Nanobody variants against the human CSF1 receptor

The target is an Ig-like C2-type domain of the human macrophage colony-stimulating factor 1 receptor. The site lies mostly on beta strands, with a few loop residues, and mixes aromatic, aliphatic and polar side chains.

Target sequence: PEVSVIWTFINGSGTLLCAASGYPQPNVTWLQCSGHTDRCDEAQVLQVWDDPYPEVLSQEPFHKVTVQSLLTVETLEHNQTYECRAHNSVGSGSWAFIPIS

Starting nanobody: QVQLQESGGGLVQPGSSLRLSCAASGFPFDKYNMHWVRQAPGKGPEWVSIILGKGRLTNYATSVKGRFSISRDNPSKTLYLQMNSLRPEDSAVYYCARADPLGFGRYGGEVAFDYRGQGTQVTVSS

Predicted complex (target, then binder):
Amino acid sequence: PEVSVIWTFINGSGTLLCAASGYPQPNVTWLQCSGHTDRCDEAQVLQVWDDPYPEVLSQEPFHKVTVQSLLTVETLEHNQTYECRAHNSVGSGSWAFIPIS
Amino acid sequence: QVQLQESGGGLVQPGSSLRLSCAASGFPFDKYNMHWVRQAPGKGPEWVSIILGKGRLTNYATSVKGRFSISRDNPSKTLYLQMNSLRPEDSAVYYCARADPLGFGRYGGEVAFDYRGQGTQVTVSS
């Protein structure tokens, strides 16, 4: 079973959401990274937030679990990238947010 | 069929409080994040607040943070917006809205609301 980001949201008020699905239940890590990139590498990381207990949206025995994680920031930095990474023991998926306004 | 109906608006003086309600039906309310948006005459829609499906996590526009409080009662399928310390700038039609769960965007995807109510008017005037 793959871990994938299935739903995202960002707005100008600093609200970022990442919904992910996987089995076992994935957790979420957020990265704030220098520059604009599709995937942050270690040298680009400015800050990390872990969400080990994201909100569960759906859960069925032996099926993918869907979770969502909310990141709030006071100021979106438009020259940077915010990446959510969802992961479990089997795999990972991610999504990069590049604020442009 | 999905229905959202706002209520609780009115004409009040600056500094007053109002509590808006939104009755939802026709969908599994607790599975959807809900939003309040508002629209003043001659202006585009302005996002006000979000609450996640379970009701624990919220965020607000900077213009209302500290004055407004969003909440939900999932058993009764009702969304609320408590508005305190109202200002003339808060005057608008307020809508509750359901987010499209499949909105994606690399460059800061905008929320696509697939349903909203007819709105309730809030007027703050001295």

Residues are numbered sequentially along each chain, not by an antibody scheme. Every structure here is modelled, and every verdict on binding is a prediction drawn from it rather than a measurement. Each candidate makes one mutation in the incumbent, the best nanobody so far, and the mutation carries forward only if the candidate takes over.

1. Problem: What does tryptophan in place of Gly108 do, where CDR3 grazes the target's Ile10 and Ile98? Solution: Predicted affinity is about the same, so the start remains the incumbent. The tryptophan finds no steady partner, and the pose shifts. Binder Glu110 reaches target Asn11 and Gly12 while binder Gly53 and Val111 lose contacts, perhaps an even trade.

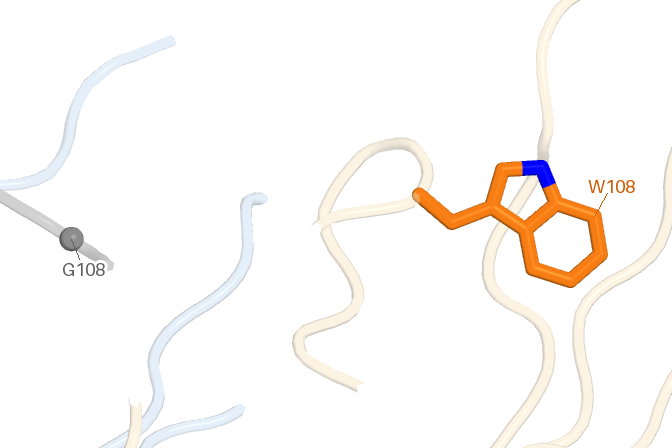
Tryptophan (orange) in place of Gly108 (gray), with the old binder laid onto the new pose and no target residue (otherwise blue) near enough to draw. Dashes in these pictures mark polar contacts in a single prediction; only those that persist from model to model count as bonds in the text.

2. Problem: Asp100 in CDR3 only brushes the target's Trp7, so how does leucine in its place fare? Solution: The candidate outperforms the start in silico and becomes the incumbent. Leu100 makes no steady target contact, so contacts do not explain the gain. Removing a charge near the interface may help.

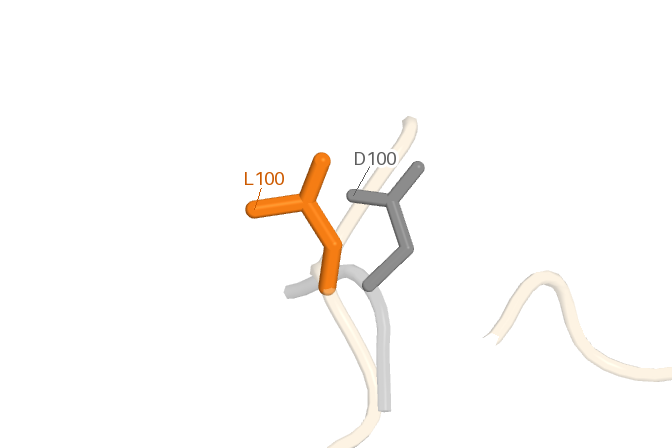
Leucine in place of Asp100, with no target residue near enough to draw.

3. Problem: What comes of serine in place of Gly53, a CDR2 residue whose backbone hydrogen-bonds to target Glu55? Solution: Predicted affinity hardly moves, and glycine stays. The serine bonds to target Glu55 and Gln68, and CDR3 gains contacts, but binder Lys54 loses its backbone bond to Glu55. These changes may offset one another.

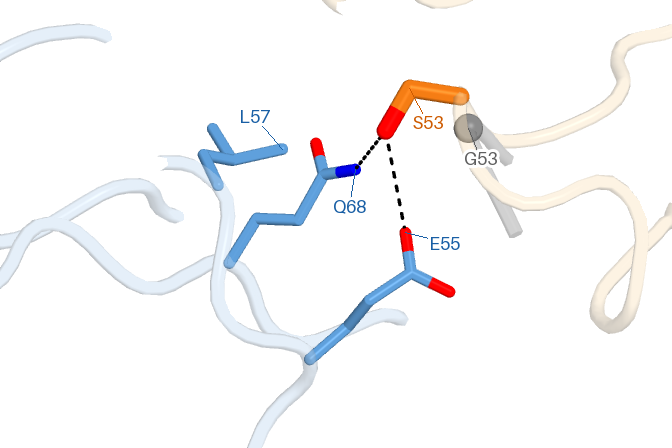
Serine in place of Gly53, with target Glu55, Leu57 and Gln68.

4. Problem: Asn33 in CDR1 hydrogen-bonds to target Gln68; what happens with alanine in its place? Solution: Predicted affinity is far lower, and no reliable pose emerges. A methyl group cannot make the amide's hydrogen bond, which probably helps position the nanobody.

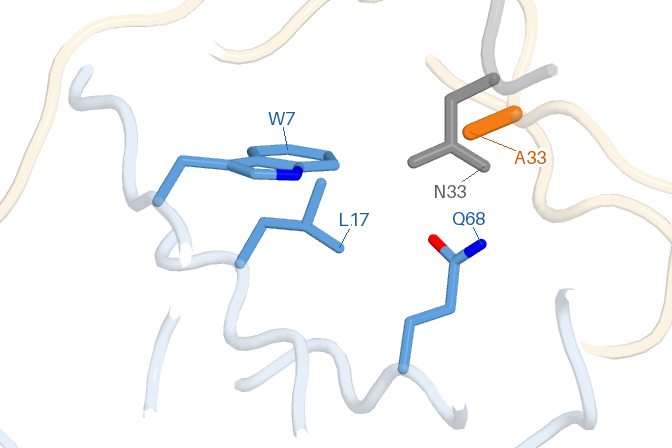
Alanine in place of Asn33, with target Trp7, Leu17 and Gln68.

5. Problem: How does histidine in place of Leu52 fare, where CDR2 rests against the target's Leu17, Gln68 and Leu70? Solution: It underperforms badly in silico, leaving the binder's placement uncertain. A polar, flat ring is probably a poor match for a patch built around two leucines.

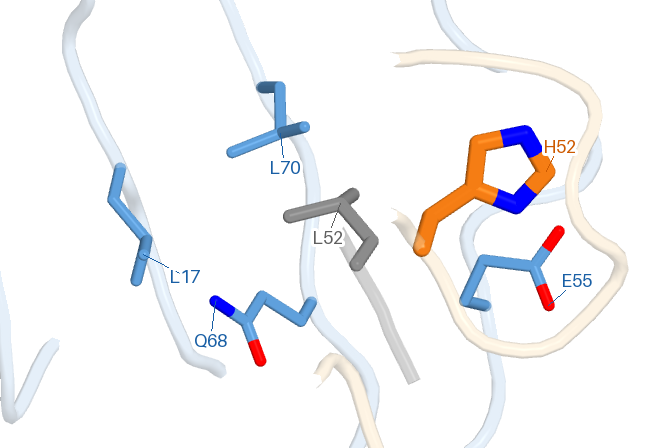
Histidine in place of Leu52, with target Leu17, Glu55, Gln68 and Leu70.

6. Problem: Lys54 in CDR2 lies against target Glu55 and bonds to it through the backbone; what does serine in its place do? Solution: Predicted affinity is much lower, with no trustworthy pose. Serine keeps the same backbone, so the likely loss is the long, positive side chain beside an acidic partner.

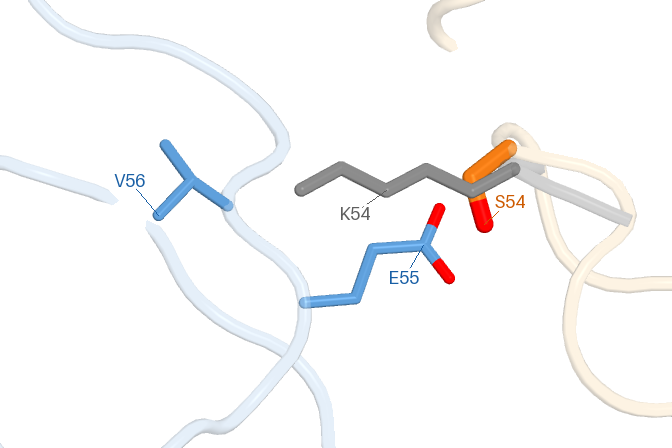
Serine in place of Lys54, with target Glu55 and Val56.

7. Problem: What follows from alanine in place of Val111, a CDR3 residue leaning on the target's Phe9? Solution: The candidate underperforms by a wide margin in silico and cannot be placed with confidence. In this incumbent, the loop may need valine's bulk to settle against the aromatic ring.

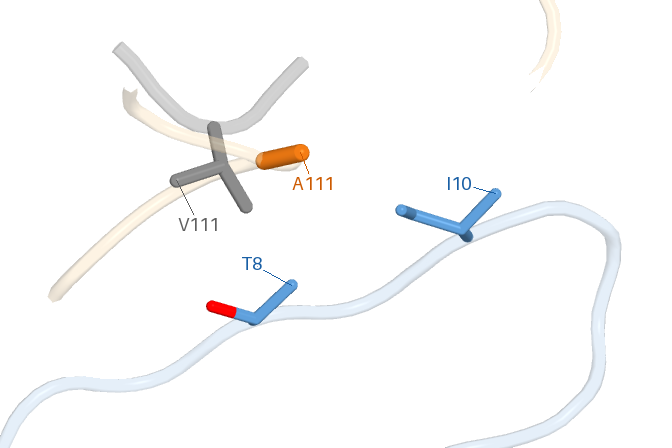
Alanine in place of Val111, old binder overlaid on the new pose, with target Thr8 and Ile10.

8. Problem: Gly105 in CDR3 skims the target's Thr8 and Trp95; what about aspartate in its place? Solution: Predicted affinity is higher, and Asp105 joins Leu100 in a new incumbent. The aspartate holds no steady target contact in this model, leaving the gain unexplained. One possibility is that replacing a flexible glycine steadies the loop.

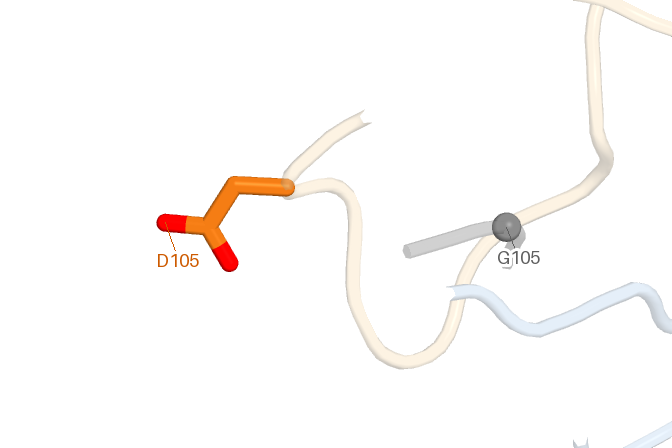
Aspartate in place of Gly105, old binder overlaid on the new pose, with no target residue near enough to draw.

9. Problem: Val111 now only grazes target Phe9, so what does alanine in its place do in this incumbent? Solution: The two designs are about level in silico, and valine stays. Ala111 and binder Phe113 settle on Phe9, while binder Ile50 and Gly108 gain contacts with target Thr15 and Gly12, respectively. The mutation was costly before Asp105 arrived, which suggests that the need for valine depends on the rest of the loop.

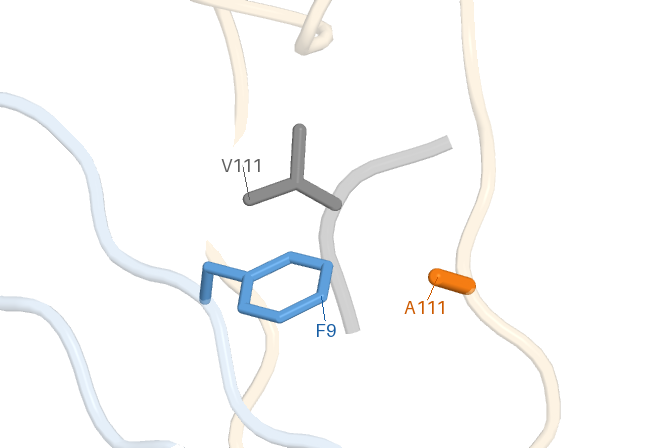
Alanine in place of Val111, old binder overlaid on the new pose, with target Phe9.

10. Problem: What is the effect of phenylalanine in place of Leu102, a CDR3 residue in glancing contact with target Trp7? Solution: Predicted affinity is slightly higher, enough to make this candidate the incumbent. The ring only brushes target Ile6 and Trp7, so a little extra nonpolar contact is a tentative explanation.

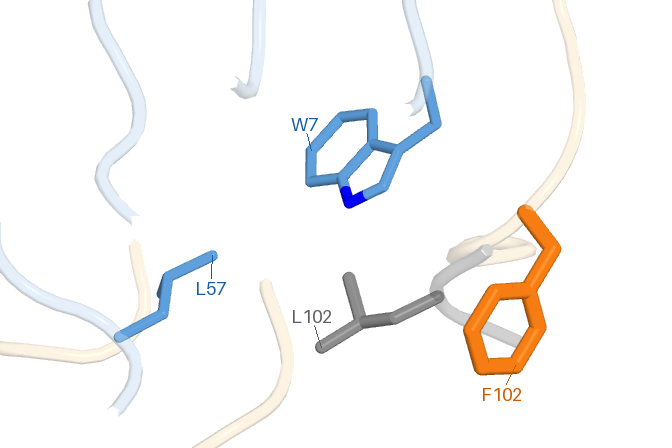
Phenylalanine in place of Leu102, with target Trp7 and Leu57.

11. Problem: Phe104 in CDR3 covers the target's Val5, Ile6, Trp7 and Trp95; how does methionine in its place compare? Solution: Predicted affinity is essentially unchanged, and the incumbent stands. Methionine keeps those partners and adds target Thr8, while binder Arg106 gains packing against target Ile98. This patch appears to accept a large hydrophobic side chain with or without a ring.

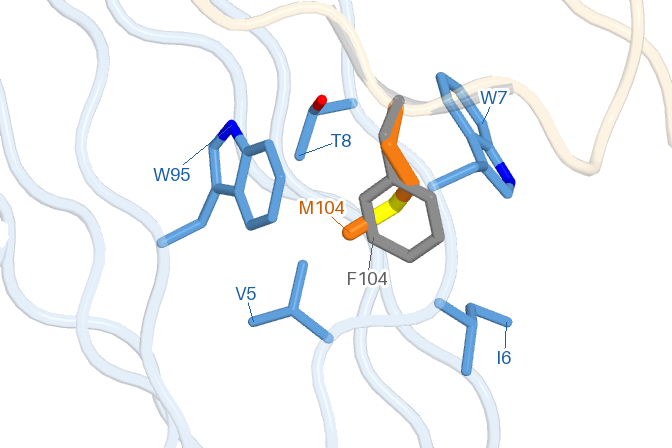
Methionine in place of Phe104, with target Val5, Ile6, Trp7, Thr8 and Trp95.

12. Problem: What happens with tyrosine in place of Asn33, the CDR1 hydrogen-bond partner of target Gln68? Solution: The candidate underperforms heavily in silico, without a dependable pose. Tyrosine can form hydrogen bonds, but its bulky ring probably puts the hydroxyl in the wrong spot for this one.

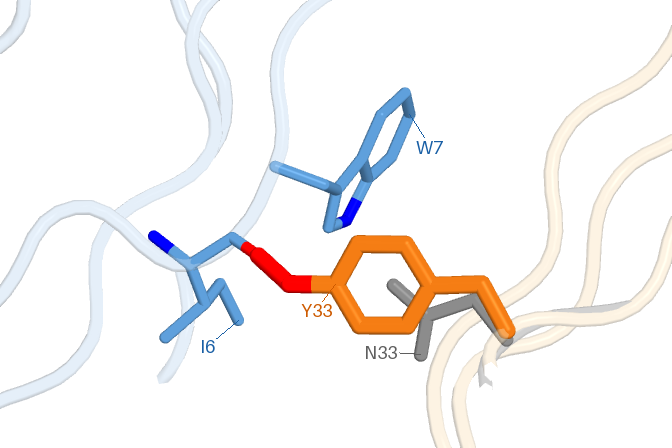
Tyrosine in place of Asn33, old binder overlaid on the new pose, with target Ile6 and Trp7.

13. Problem: Ile50 in CDR2 sits against target Thr15; what does leucine in its place do? Solution: Predicted affinity is far lower, and the model settles on no convincing arrangement. The two side chains match in size and are both hydrophobic, so isoleucine's branching near the backbone may be what matters.

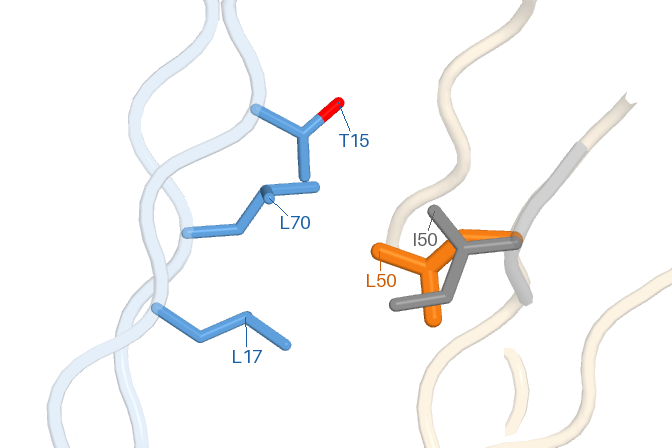
Leucine in place of Ile50, with target Thr15, Leu17 and Leu70.

14. Problem: Tyr107 in CDR3 lies on the target's Ile98 and Ile100 and pairs backbones with the latter; how does leucine in its place fare? Solution: In silico it underperforms severely. Leucine keeps only a faint touch on Ile100. Binder Phe102 and Asp105 gain contacts, but binder Leu52 loses target Glu55 and Leu70, and binder Pro101 loses its bond to target Trp7. The broad ring may help hold the wider interface in register.

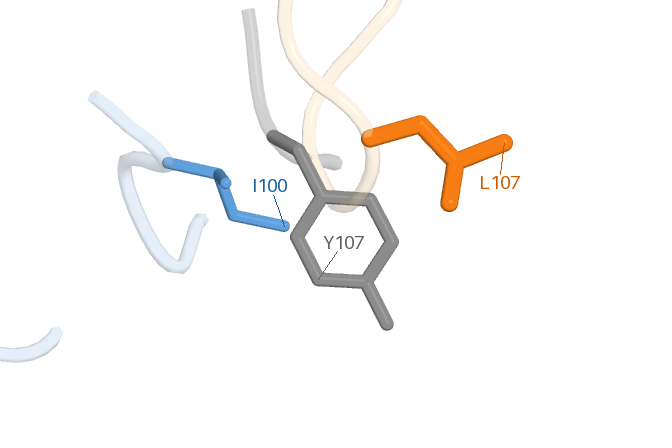
Leucine in place of Tyr107, old binder overlaid on the new pose, with target Ile100.

15. Problem: How does serine in place of Asn33 fare at the hydrogen bond to target Gln68? Solution: Predicted affinity is much lower, and the pose is unresolved. Serine is polar but may be too short to reach. Together with alanine and tyrosine, it suggests that both the length and the amide of asparagine count.

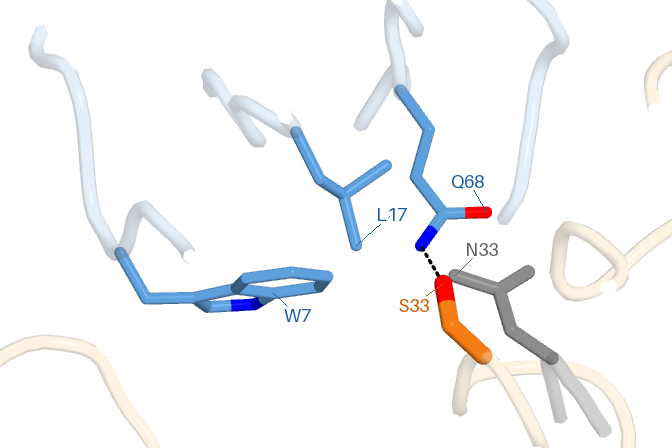
Serine in place of Asn33, with target Trp7, Leu17 and Gln68.

16. Problem: What results from arginine in place of Tyr107, which rests on target Ile98 and Ile100? Solution: This candidate greatly underperforms the incumbent in silico. Arginine makes no lasting target contact, and although new contacts form elsewhere, binder Leu52 loses target Leu70 and binder Phe104 loses target Val5 and Ile6. A flexible, charged chain seems no more able than leucine to replace the ring on this nonpolar loop.

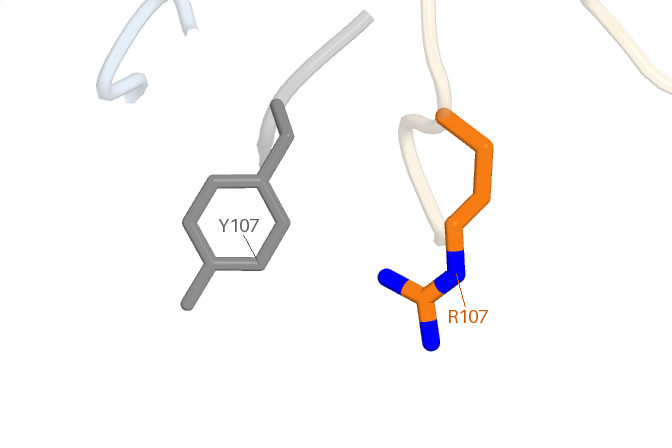
Arginine in place of Tyr107, old binder overlaid on the new pose, with no target residue near enough to draw.

17. Problem: With Asp105 and Phe102 now in the binder, what does serine in place of Lys54, still paired with target Glu55, do? Solution: Predicted affinity is again far lower, and no credible pose appears. Unlike the need for Val111, the preference for lysine survives the CDR3 mutations, plausibly because its length and charge still suit Glu55.

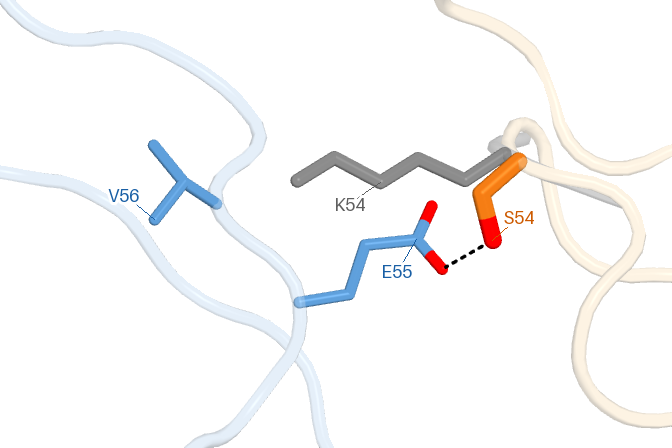
Serine in place of Lys54, beside target Glu55 and Val56.

18. Problem: In the current incumbent, Asp105 makes backbone hydrogen bonds to target Thr8 and Trp95 and lies against target Phe9 and Ile10; what about leucine in its place? Solution: It underperforms sharply in silico. Leucine rests only on Trp95, and binder Phe104 loses target Val5 and Ile6, although binder Ile50 and Phe102 gain contacts. Since the lost bonds came from the backbone, aspartate may favor a loop shape that leucine does not.

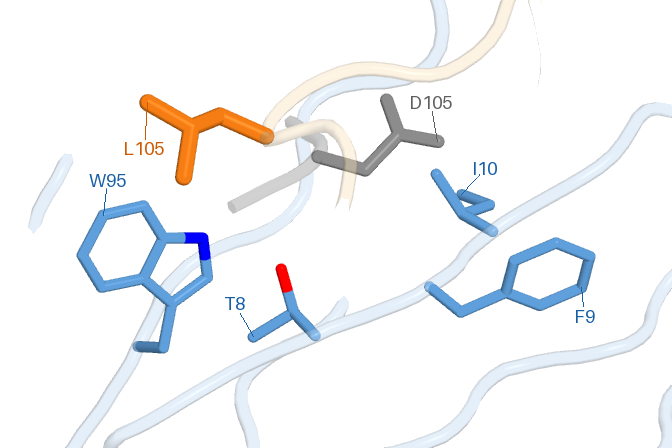
Leucine in place of Asp105, with target Thr8, Phe9, Ile10 and Trp95.

The best design overall is candidate 10, with leucine in place of Asp100, phenylalanine in place of Leu102 and aspartate in place of Gly105. Its predicted affinity is far higher than the start's, and its interface is modelled with moderate confidence.

Final nanobody: QVQLQESGGGLVQPGSSLRLSCAASGFPFDKYNMHWVRQAPGKGPEWVSIILGKGRLTNYATSVKGRFSISRDNPSKTLYLQMNSLRPEDSAVYYCARALPFGFDRYGGEVAFDYRGQGTQVTVSS

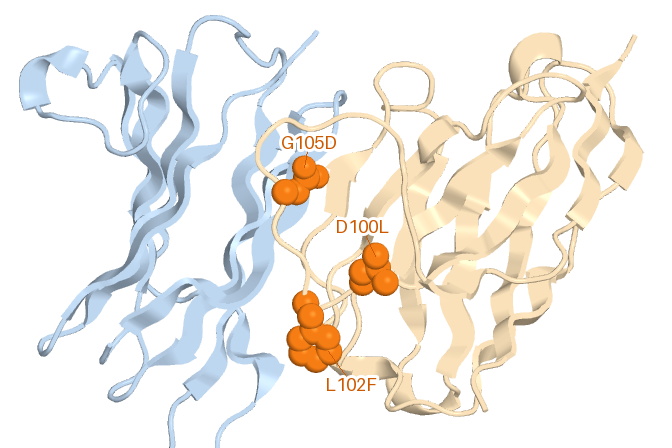
The whole final complex, with the target pale blue, the binder pale orange and the side chains that differ from the start as orange spheres.

Against this target, the predictions favor a closely matched CDR1 and CDR2: the amide of Asn33 for target Gln68, the beta-branched Ile50 for target Thr15, the aliphatic Leu52 for target Leu17 and Leu70, and the long, positive Lys54 for target Glu55. In CDR3 they favor a large hydrophobic residue at 104, either phenylalanine or methionine, and the ring of Tyr107 on target Ile98 and Ile100. They also prefer binder Leu100, Asp105 and, slightly, Phe102, perhaps partly through loop shape.

The mutations to avoid, by these predictions, are resizing binder Asn33, changing the branching of Ile50, putting a polar ring at 52, shortening Lys54, placing leucine at 105 or giving up the ring at 107. Trimming binder Val111 is tolerated only in the tested design that carries Asp105.